Nanobody variants against a Listeria GntR family transcriptional regulator

Target, a GntR family transcriptional regulator from Listeria: MENRKRRLEETAYNYILAQIINGTLKPGDFVNQRELADTLNMSRTPIKSALSQLAGEGYIRILPYNGTFVAYKHEAFGNGEGRL

Starting nanobody, numbered sequentially along the chain: QVQLVESGGGLVQAGGSLRLSCAASGLTSSIVITAWFRRAPGKEREFVAAIRHSLGITYYADSVKGRFTISRDHAKNTVSLQMNSLRPEDTAVYYCAAWVRYLSSSTGQYERIEYWGQGTRVTVSA

Predicted complex (target, then binder):
């Protein structure tokens, strides 16, 4: 039970983070929990857990009334400045 | 404040190998992810590979899986991309990017800064 739940959460976490890293999910994109659950063939519980972890790490924003979105980022060229 | 310098680009024949390096300097302990992207002439920049620093978990684009290996040398603050079985379609300028996480005092939330290197050119000849 515990190992299976952890594996589902890790699967969801890694999948969602991969989508953010590779640019499939872009800053400001809405994150649809039902679509993720369908894509990954799992219930929404591990999806919600993964999204909560990603939000605590700054990749996702969970906004009351506004939904779950990919967090915006600052871009810099070698020294902390925004992208030109 | 992070600076990234790519190296290891060059000319190589199809089927050959090349190893790119991304050297980071500055506040490197704040880097949580390093990634490689590439841009071929006339094309959009595309994802190649990434590594998470804390767990060493790696990510690859489908087009490079099984041929490219990303790795990290913590002691030297470098991330490398070993590129094997190179094809002419791998010809591009390769960029490394680093994601730095920081806790914003104004929002109380982690935010991220994405730093970019200048790129290194890889040419694969038939």
């Amino acid at each position: 039970m515990e190992n299976r739940k952890r594996r589902l959460e890790e699967t969801a976490y890694n999948y969602i983070l991969a989508q953010i890293i590779n640019g499939t999910l872009k800053p400001g994109d809405f994150v649809n929990q039902r679509e993720l659950a369908d894509t990954l063939n799992m219930s929404r519980t591990p999806i919600k857990s993964a999204l909560s972890q990603l939000a605590g790490e700054g990749y996702i924003r969970i906004l009351p009334y506004n939904g779950t979105f990919v967090a915006y980022k600052h871009e810099a060229f070698g020294n902390g400045e925004g992208r030109l | 404040q992070v600076q990234l310098v790519e190296s290891g680009g060059g000319l190589v024949q199809a089927g050959g190998s090349l190893r790119l390096s991304c050297a980071a300097s500055g506040l490197t302990s704040s880097i949580v992810i390093t990634a490689w992207f590439r841009r071929a002439p006339g094309k959009e920049r595309e994802f190649v590979a990434a590594i998470r620093h804390s767990l060493g978990i790696t990510y690859y684009a489908d087009s490079v899986k099984g041929r490219f290996t990303i790795s990290r040398d913590h002691a030297k603050n470098t991330v490398s991309l070993q590129m094997n079985s190179l094809r002419p379609e791998d010809t591009a300028v390769y960029y490394c990017a680093a994601w730095v996480r920081y806790l914003s005092s104004s929002t109380g939330q982690y935010e991220r800064i994405e730093y970019w290197g200048q790129g290194t050119r890889v040419t694969v000849s038939a």

All structures and outcomes here were computed, and none was confirmed by experiment.

1. R112V, in CDR3, ranked better than the starting design and was carried forward. Like Arg112, Val112 lay against target Tyr59 and Lys73 and paired its backbone with target His74. The arginine's hydrogen bond to the target Ala71 backbone disappeared, as did the salt bridge from binder Glu114 to target Lys73, while binder Trp99 gained contact with that lysine. A compact, uncharged side chain probably suited a site flanked by an aromatic ring and a positive charge.

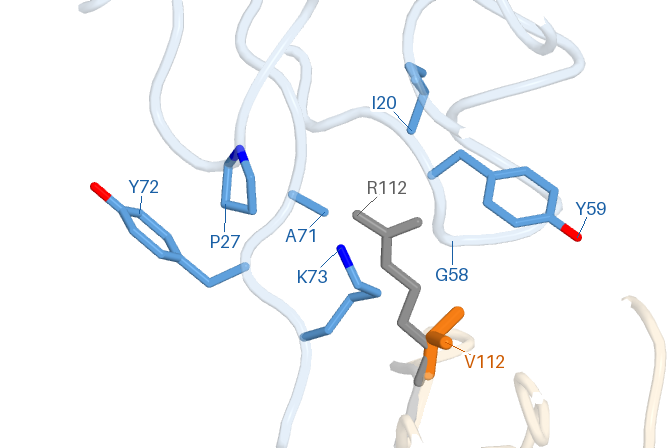
R112V near target Tyr59, Ala71 and Lys73, with the old side chain in gray, the new one in orange and target residues in blue. Each close-up shows one of several predicted models, with close polar atoms joined by dashes; some don't hold up in repeat predictions, and the text doesn't count them.

2. Y115E, in CDR3, lowered the predicted affinity relative to the best design so far and was dropped. Tyrosine and glutamate both rested against target Ala76, so the contacts did not explain the loss.

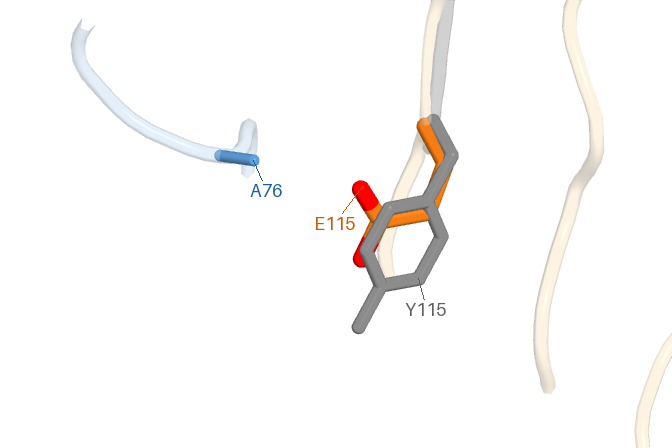
Y115E beside target Ala76.

3. With E114M in CDR3, the predicted affinity was higher, and the substitution was kept. Glu114 had touched target Lys73 while sitting near the negative charge of target Glu75. Met114 lay against target Tyr72 instead, and its backbone hydrogen bonds moved from target His74 and Ala76 to Lys73 and Glu75. Binder Val112 gained target Gly58 and Tyr72, and binder Trp99 exchanged target Ile20, Tyr59 and Lys73 for Tyr72. Relief of charge repulsion and a new hydrophobic cluster around that tyrosine may both have contributed.

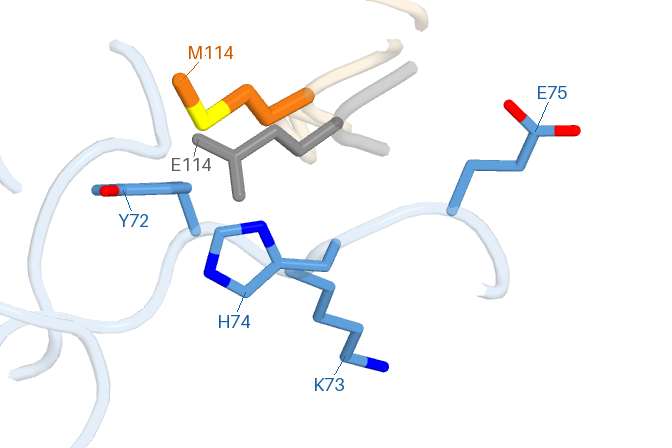
E114M along target Tyr72, Lys73, His74 and Glu75.

4. Y59F in CDR2 and Y110D in CDR3 together ranked worse, and neither was kept. Binder Phe59 preserved the tyrosine's contacts with target Ala18 and Ile21. Binder Tyr110 had leaned on target Glu57, whereas Asp110 only grazed Gly56, Glu57 and Gly58. An acid facing another acid was a plausible cost, but this round could not separate it from the loss of the hydroxyl at binder position 59.

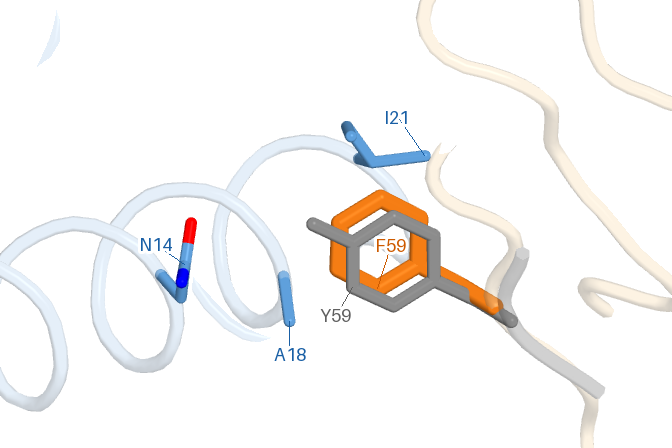
Y59F in the binder, near target Asn14, Ala18 and Ile21.

5. W99P, in CDR3, ranked far worse and was discarded. Trp99 had contacted both Ile21 in a target helix and Tyr72 in a target loop. With proline, the binder could not be placed reliably, so no new contacts could be assigned. Proline removes the broad aromatic surface and restricts the backbone, and either effect could have disrupted the interface.

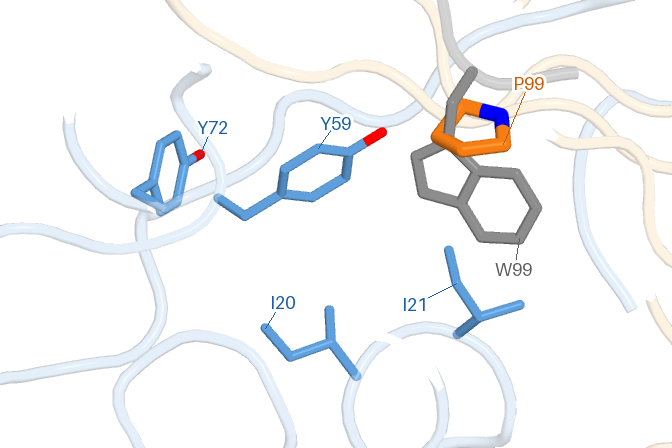
W99P with target Ile20, Ile21, Tyr59 and Tyr72.

6. The CDR3 pair Q109W and M114L left the ranking about the same and was not adopted. Trp109 settled against target Arg61, which Gln109 had scarcely reached. Leu114 kept the methionine's contact with target Tyr72 and its backbone hydrogen bonds to Lys73 and Glu75, and also touched His74. Leucine appeared to be an acceptable hydrophobic alternative, although opposing effects of the two substitutions could have cancelled.

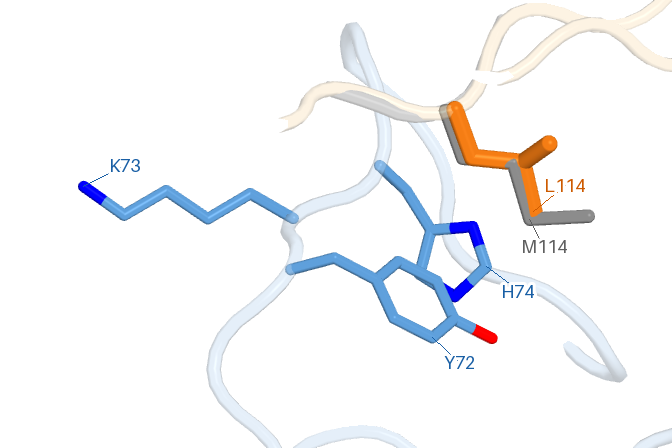
M114L beside target Tyr72, Lys73 and His74.

7. Combining W99Y and V112R in CDR3 gave a far lower predicted affinity, so Trp99 and Val112 stayed. Tyr99 lost target Tyr72 and only brushed Ile21. Arg112 returned to its starting contacts, giving up target Gly58 and Tyr72 and pairing its backbone with His74 in place of Lys73. Binder Met114 made the same backbone switch and also lost target Tyr72, while binder Ile113 lost target Glu75. The breakup of the cluster around Tyr72 was a likely cause. Round 1 suggested that arginine bore part of the cost, but the share due to the smaller ring at position 99 was unknown.

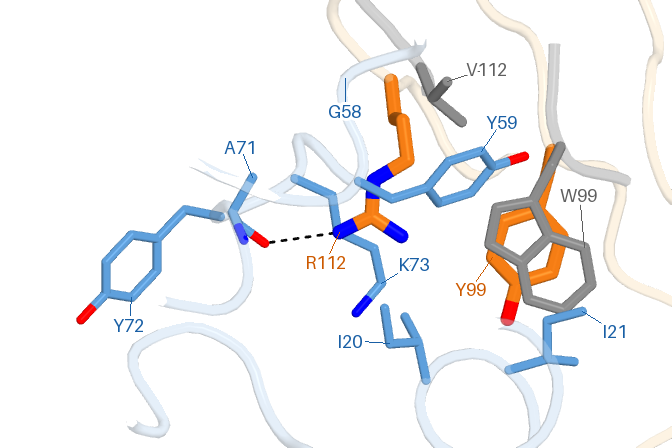
V112R and W99Y among target Ile21, Tyr59, Ala71, Tyr72 and Lys73.

8. L55G, in CDR2, made no appreciable difference to the ranking, and Leu55 was retained. Neither residue held a consistent contact with the target, which fit the small effect of removing the side chain.

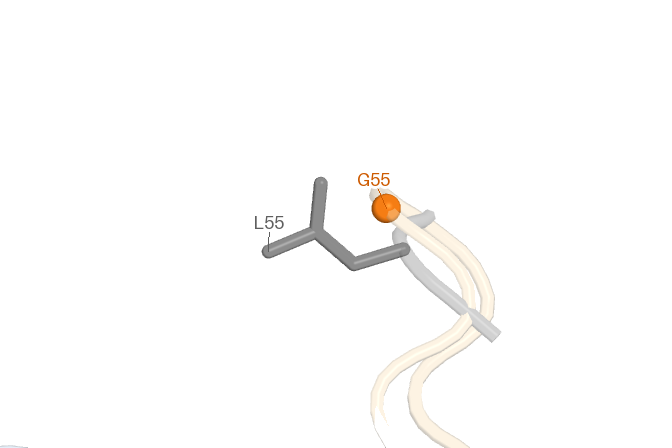
L55G, with no target residue close enough to be drawn.

9. I113W, in CDR3, ranked about level with the best design so far and was set aside. Ile113 touched target Glu75, and Trp113 spread across Lys73 and His74 as well. The wider contact brought no evident benefit, perhaps because this polar stretch of loop offered a large ring little hydrophobic burial.

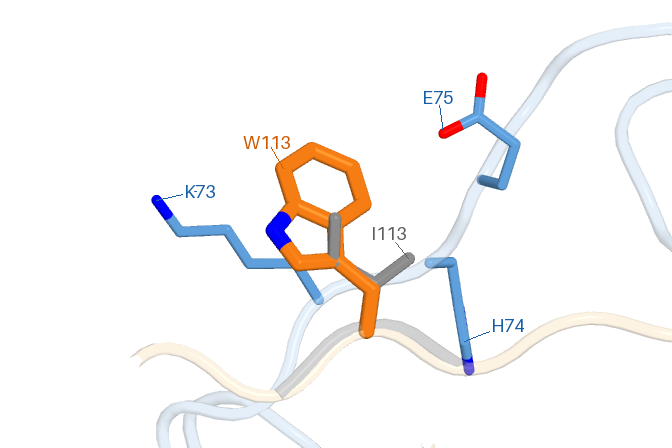
I113W alongside target Lys73, His74 and Glu75.

10. The predicted affinity was lower with M114S in CDR3, so Met114 remained. Ser114 still touched target Tyr72, kept the backbone hydrogen bonds to Lys73 and Glu75, and added a hydrogen bond to His74. That bond apparently did not make up for the smaller nonpolar surface. Taken with the glutamate and leucine variants, this suggested a preference for a sizeable hydrophobic side chain here.

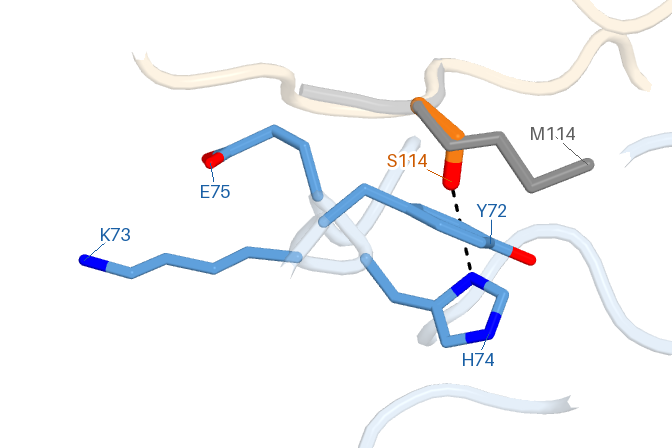
M114S next to target Tyr72, Lys73, His74 and Glu75.

11. I33F in CDR1 with Y110T in CDR3 ranked far worse, and both were dropped. Ile33 had fitted against target Leu17, Ile21 and Tyr59, and Phe33 lost the tyrosine. Binder Phe47 also lost target Ile21, while binder Arg52 left target Leu17 and moved its hydrogen bond from Asn14 to Tyr13. Thr110 touched target Glu57, as Tyr110 had. The bulky ring at position 33 may have displaced its neighbours from the target helix, though neither substitution was tested alone.

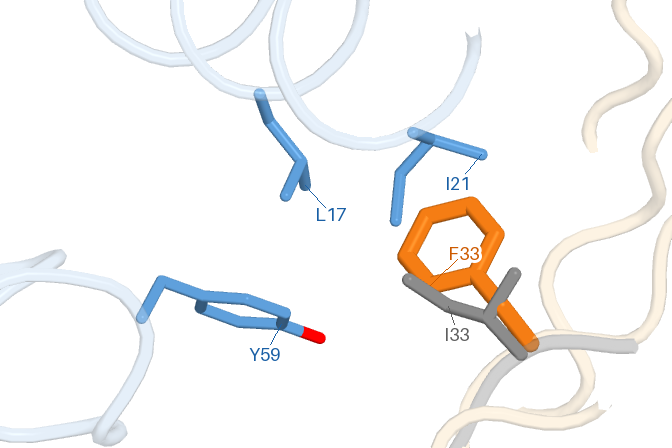
I33F facing target Leu17, Ile21 and Tyr59.

12. R52T in CDR2 and V112Q in CDR3 sharply lowered the predicted affinity and were not kept. The binder adopted a different pose. Arg52 had hydrogen-bonded to target Asn14 and lain along Leu17, but the shorter Thr52 found no lasting partner. Gln112 touched target Glu57 and hydrogen-bonded to target Tyr59, while losing the valine's contacts with Gly58 and Tyr72 and its backbone pairing with Lys73. Separate anchoring points changed at once, so the loss could not be assigned to either.

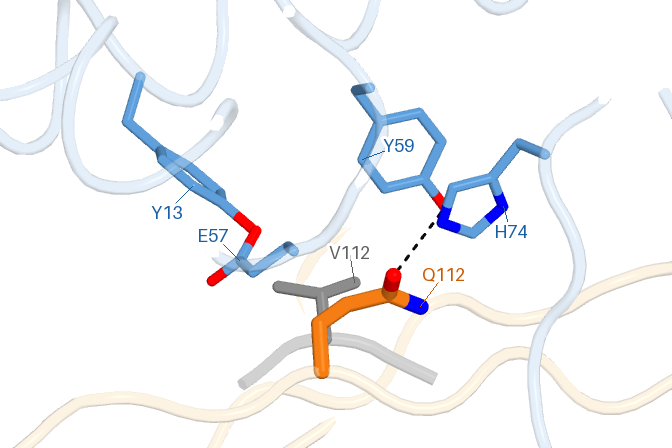
V112Q with target Tyr13, Glu57, Tyr59 and His74, the old binder laid onto the new pose.

13. V32D in CDR1 and R52K in CDR2 ranked better, and both were carried forward. Val32 had only skimmed target Tyr59, whereas Asp32 lay against it and formed a hydrogen bond, despite being near the like charge of target Glu57. Lys52 gave up the arginine's bond to target Asn14, kept Leu17 and made a salt bridge with Glu57. Binder Ala50 gained target Ile21, binder Trp99 regained target Tyr59, and binder Arg101 hydrogen-bonded to the target Glu57 backbone. The lysine may have offset repulsion between the acids, but only the pair could be credited.

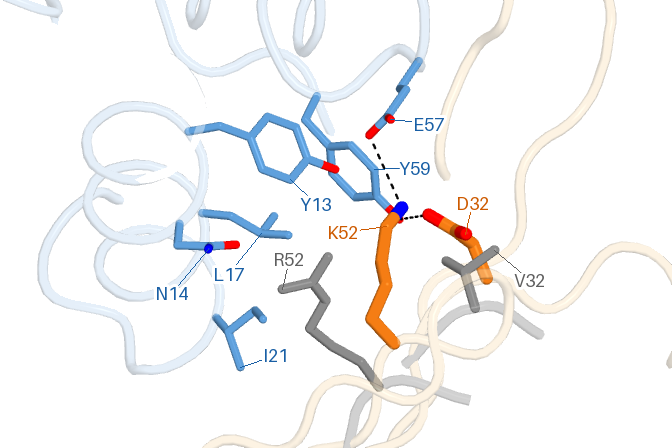
R52K and V32D near target Asn14, Leu17, Glu57 and Tyr59.

14. Y110F, in CDR3, left the predicted affinity essentially unchanged, and Tyr110 stayed. Both rings made only glancing contact with target Gly56, Glu57 and Gly58, and phenylalanine lost a faint contact with Arg61. The hydroxyl seemed to contribute little in this design.

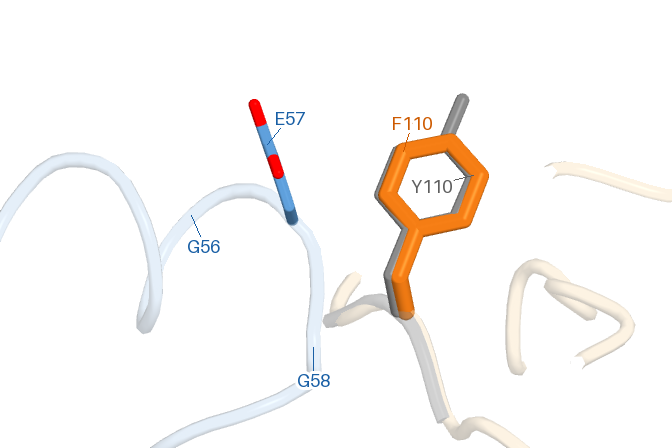
Y110F beside target Gly56, Glu57 and Gly58.

15. Y115H, in CDR3, ranked about the same and was not taken up. His115 rested on target Glu75, as Tyr115 had, and added a hydrogen bond to it without evident gain. Set beside round 2, this suggested that a ring was tolerated better than an acid near this loop, although the glutamate had been tested in an earlier design with different contacts.

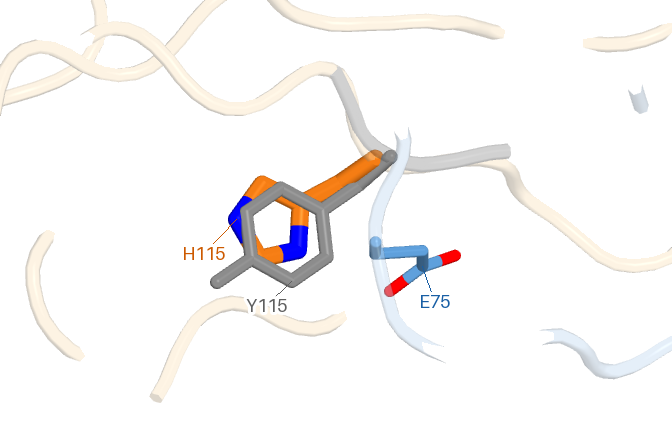
Y115H next to target Glu75.

16. I33M, in CDR1, ranked worse than the best design so far, so Ile33 was retained. Methionine reached the same target residues, Leu17, Ile21 and Tyr59, and the contacts alone did not account for the difference. Compact, branched isoleucine may have fitted this hydrophobic patch more closely than flexible methionine or the larger phenylalanine of round 11.

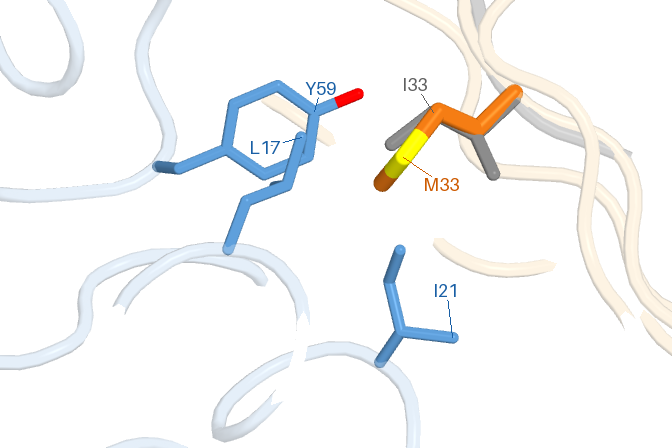
I33M among target Leu17, Ile21 and Tyr59.

The best design overall carried V32D, R52K, R112V and E114M. It ranked far better than the start, and its interface was predicted with confidence.

Final sequence: QVQLVESGGGLVQAGGSLRLSCAASGLTSSIDITAWFRRAPGKEREFVAAIKHSLGITYYADSVKGRFTISRDHAKNTVSLQMNSLRPEDTAVYYCAAWVRYLSSSTGQYEVIMYWGQGTRVTVSA

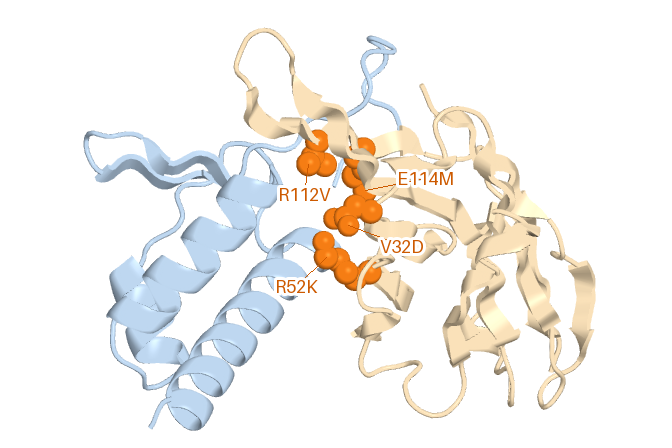
The whole final complex, with the target in pale blue, the binder in pale orange and the side chains that differ from the start as orange spheres.

The predictions favored a binder that covered the hydrophobic surface formed by target Leu17, Ile21, Tyr59 and Tyr72. Binder Ile33 and Trp99 were central, supplying a compact branched side chain and a large aromatic one, while binder Phe47, Ala50 and Tyr59 also gathered around target Ile21. In CDR3, small nonpolar Val112 and longer hydrophobic Met114 met target Tyr72 and paired their backbones with the loop that follows it. Leucine was a possible alternative at position 114. Binder Phe37, Arg45 and Trp116 touched target Leu84 but were never varied.

Near target Glu57 and Tyr59, the predictions favored binder Asp32 and Lys52 together, a hydrogen bond acceptor for the tyrosine and a positive charge for the glutamate. Binder positions 55, 110, 113 and 115 tolerated glycine, phenylalanine, tryptophan and histidine, respectively, without benefit. The binder residues to avoid, according to single substitutions, were methionine at 33, proline at 99, arginine at 112, glutamate or serine at 114, and glutamate at 115. Phenylalanine at 33 or 59, threonine at 52, tyrosine at 99, aspartate or threonine at 110, and glutamine at 112 were disfavored only as members of pairs. Overall, the predictions favored close hydrophobic fit and compatible charges over added bulk or an isolated extra hydrogen bond.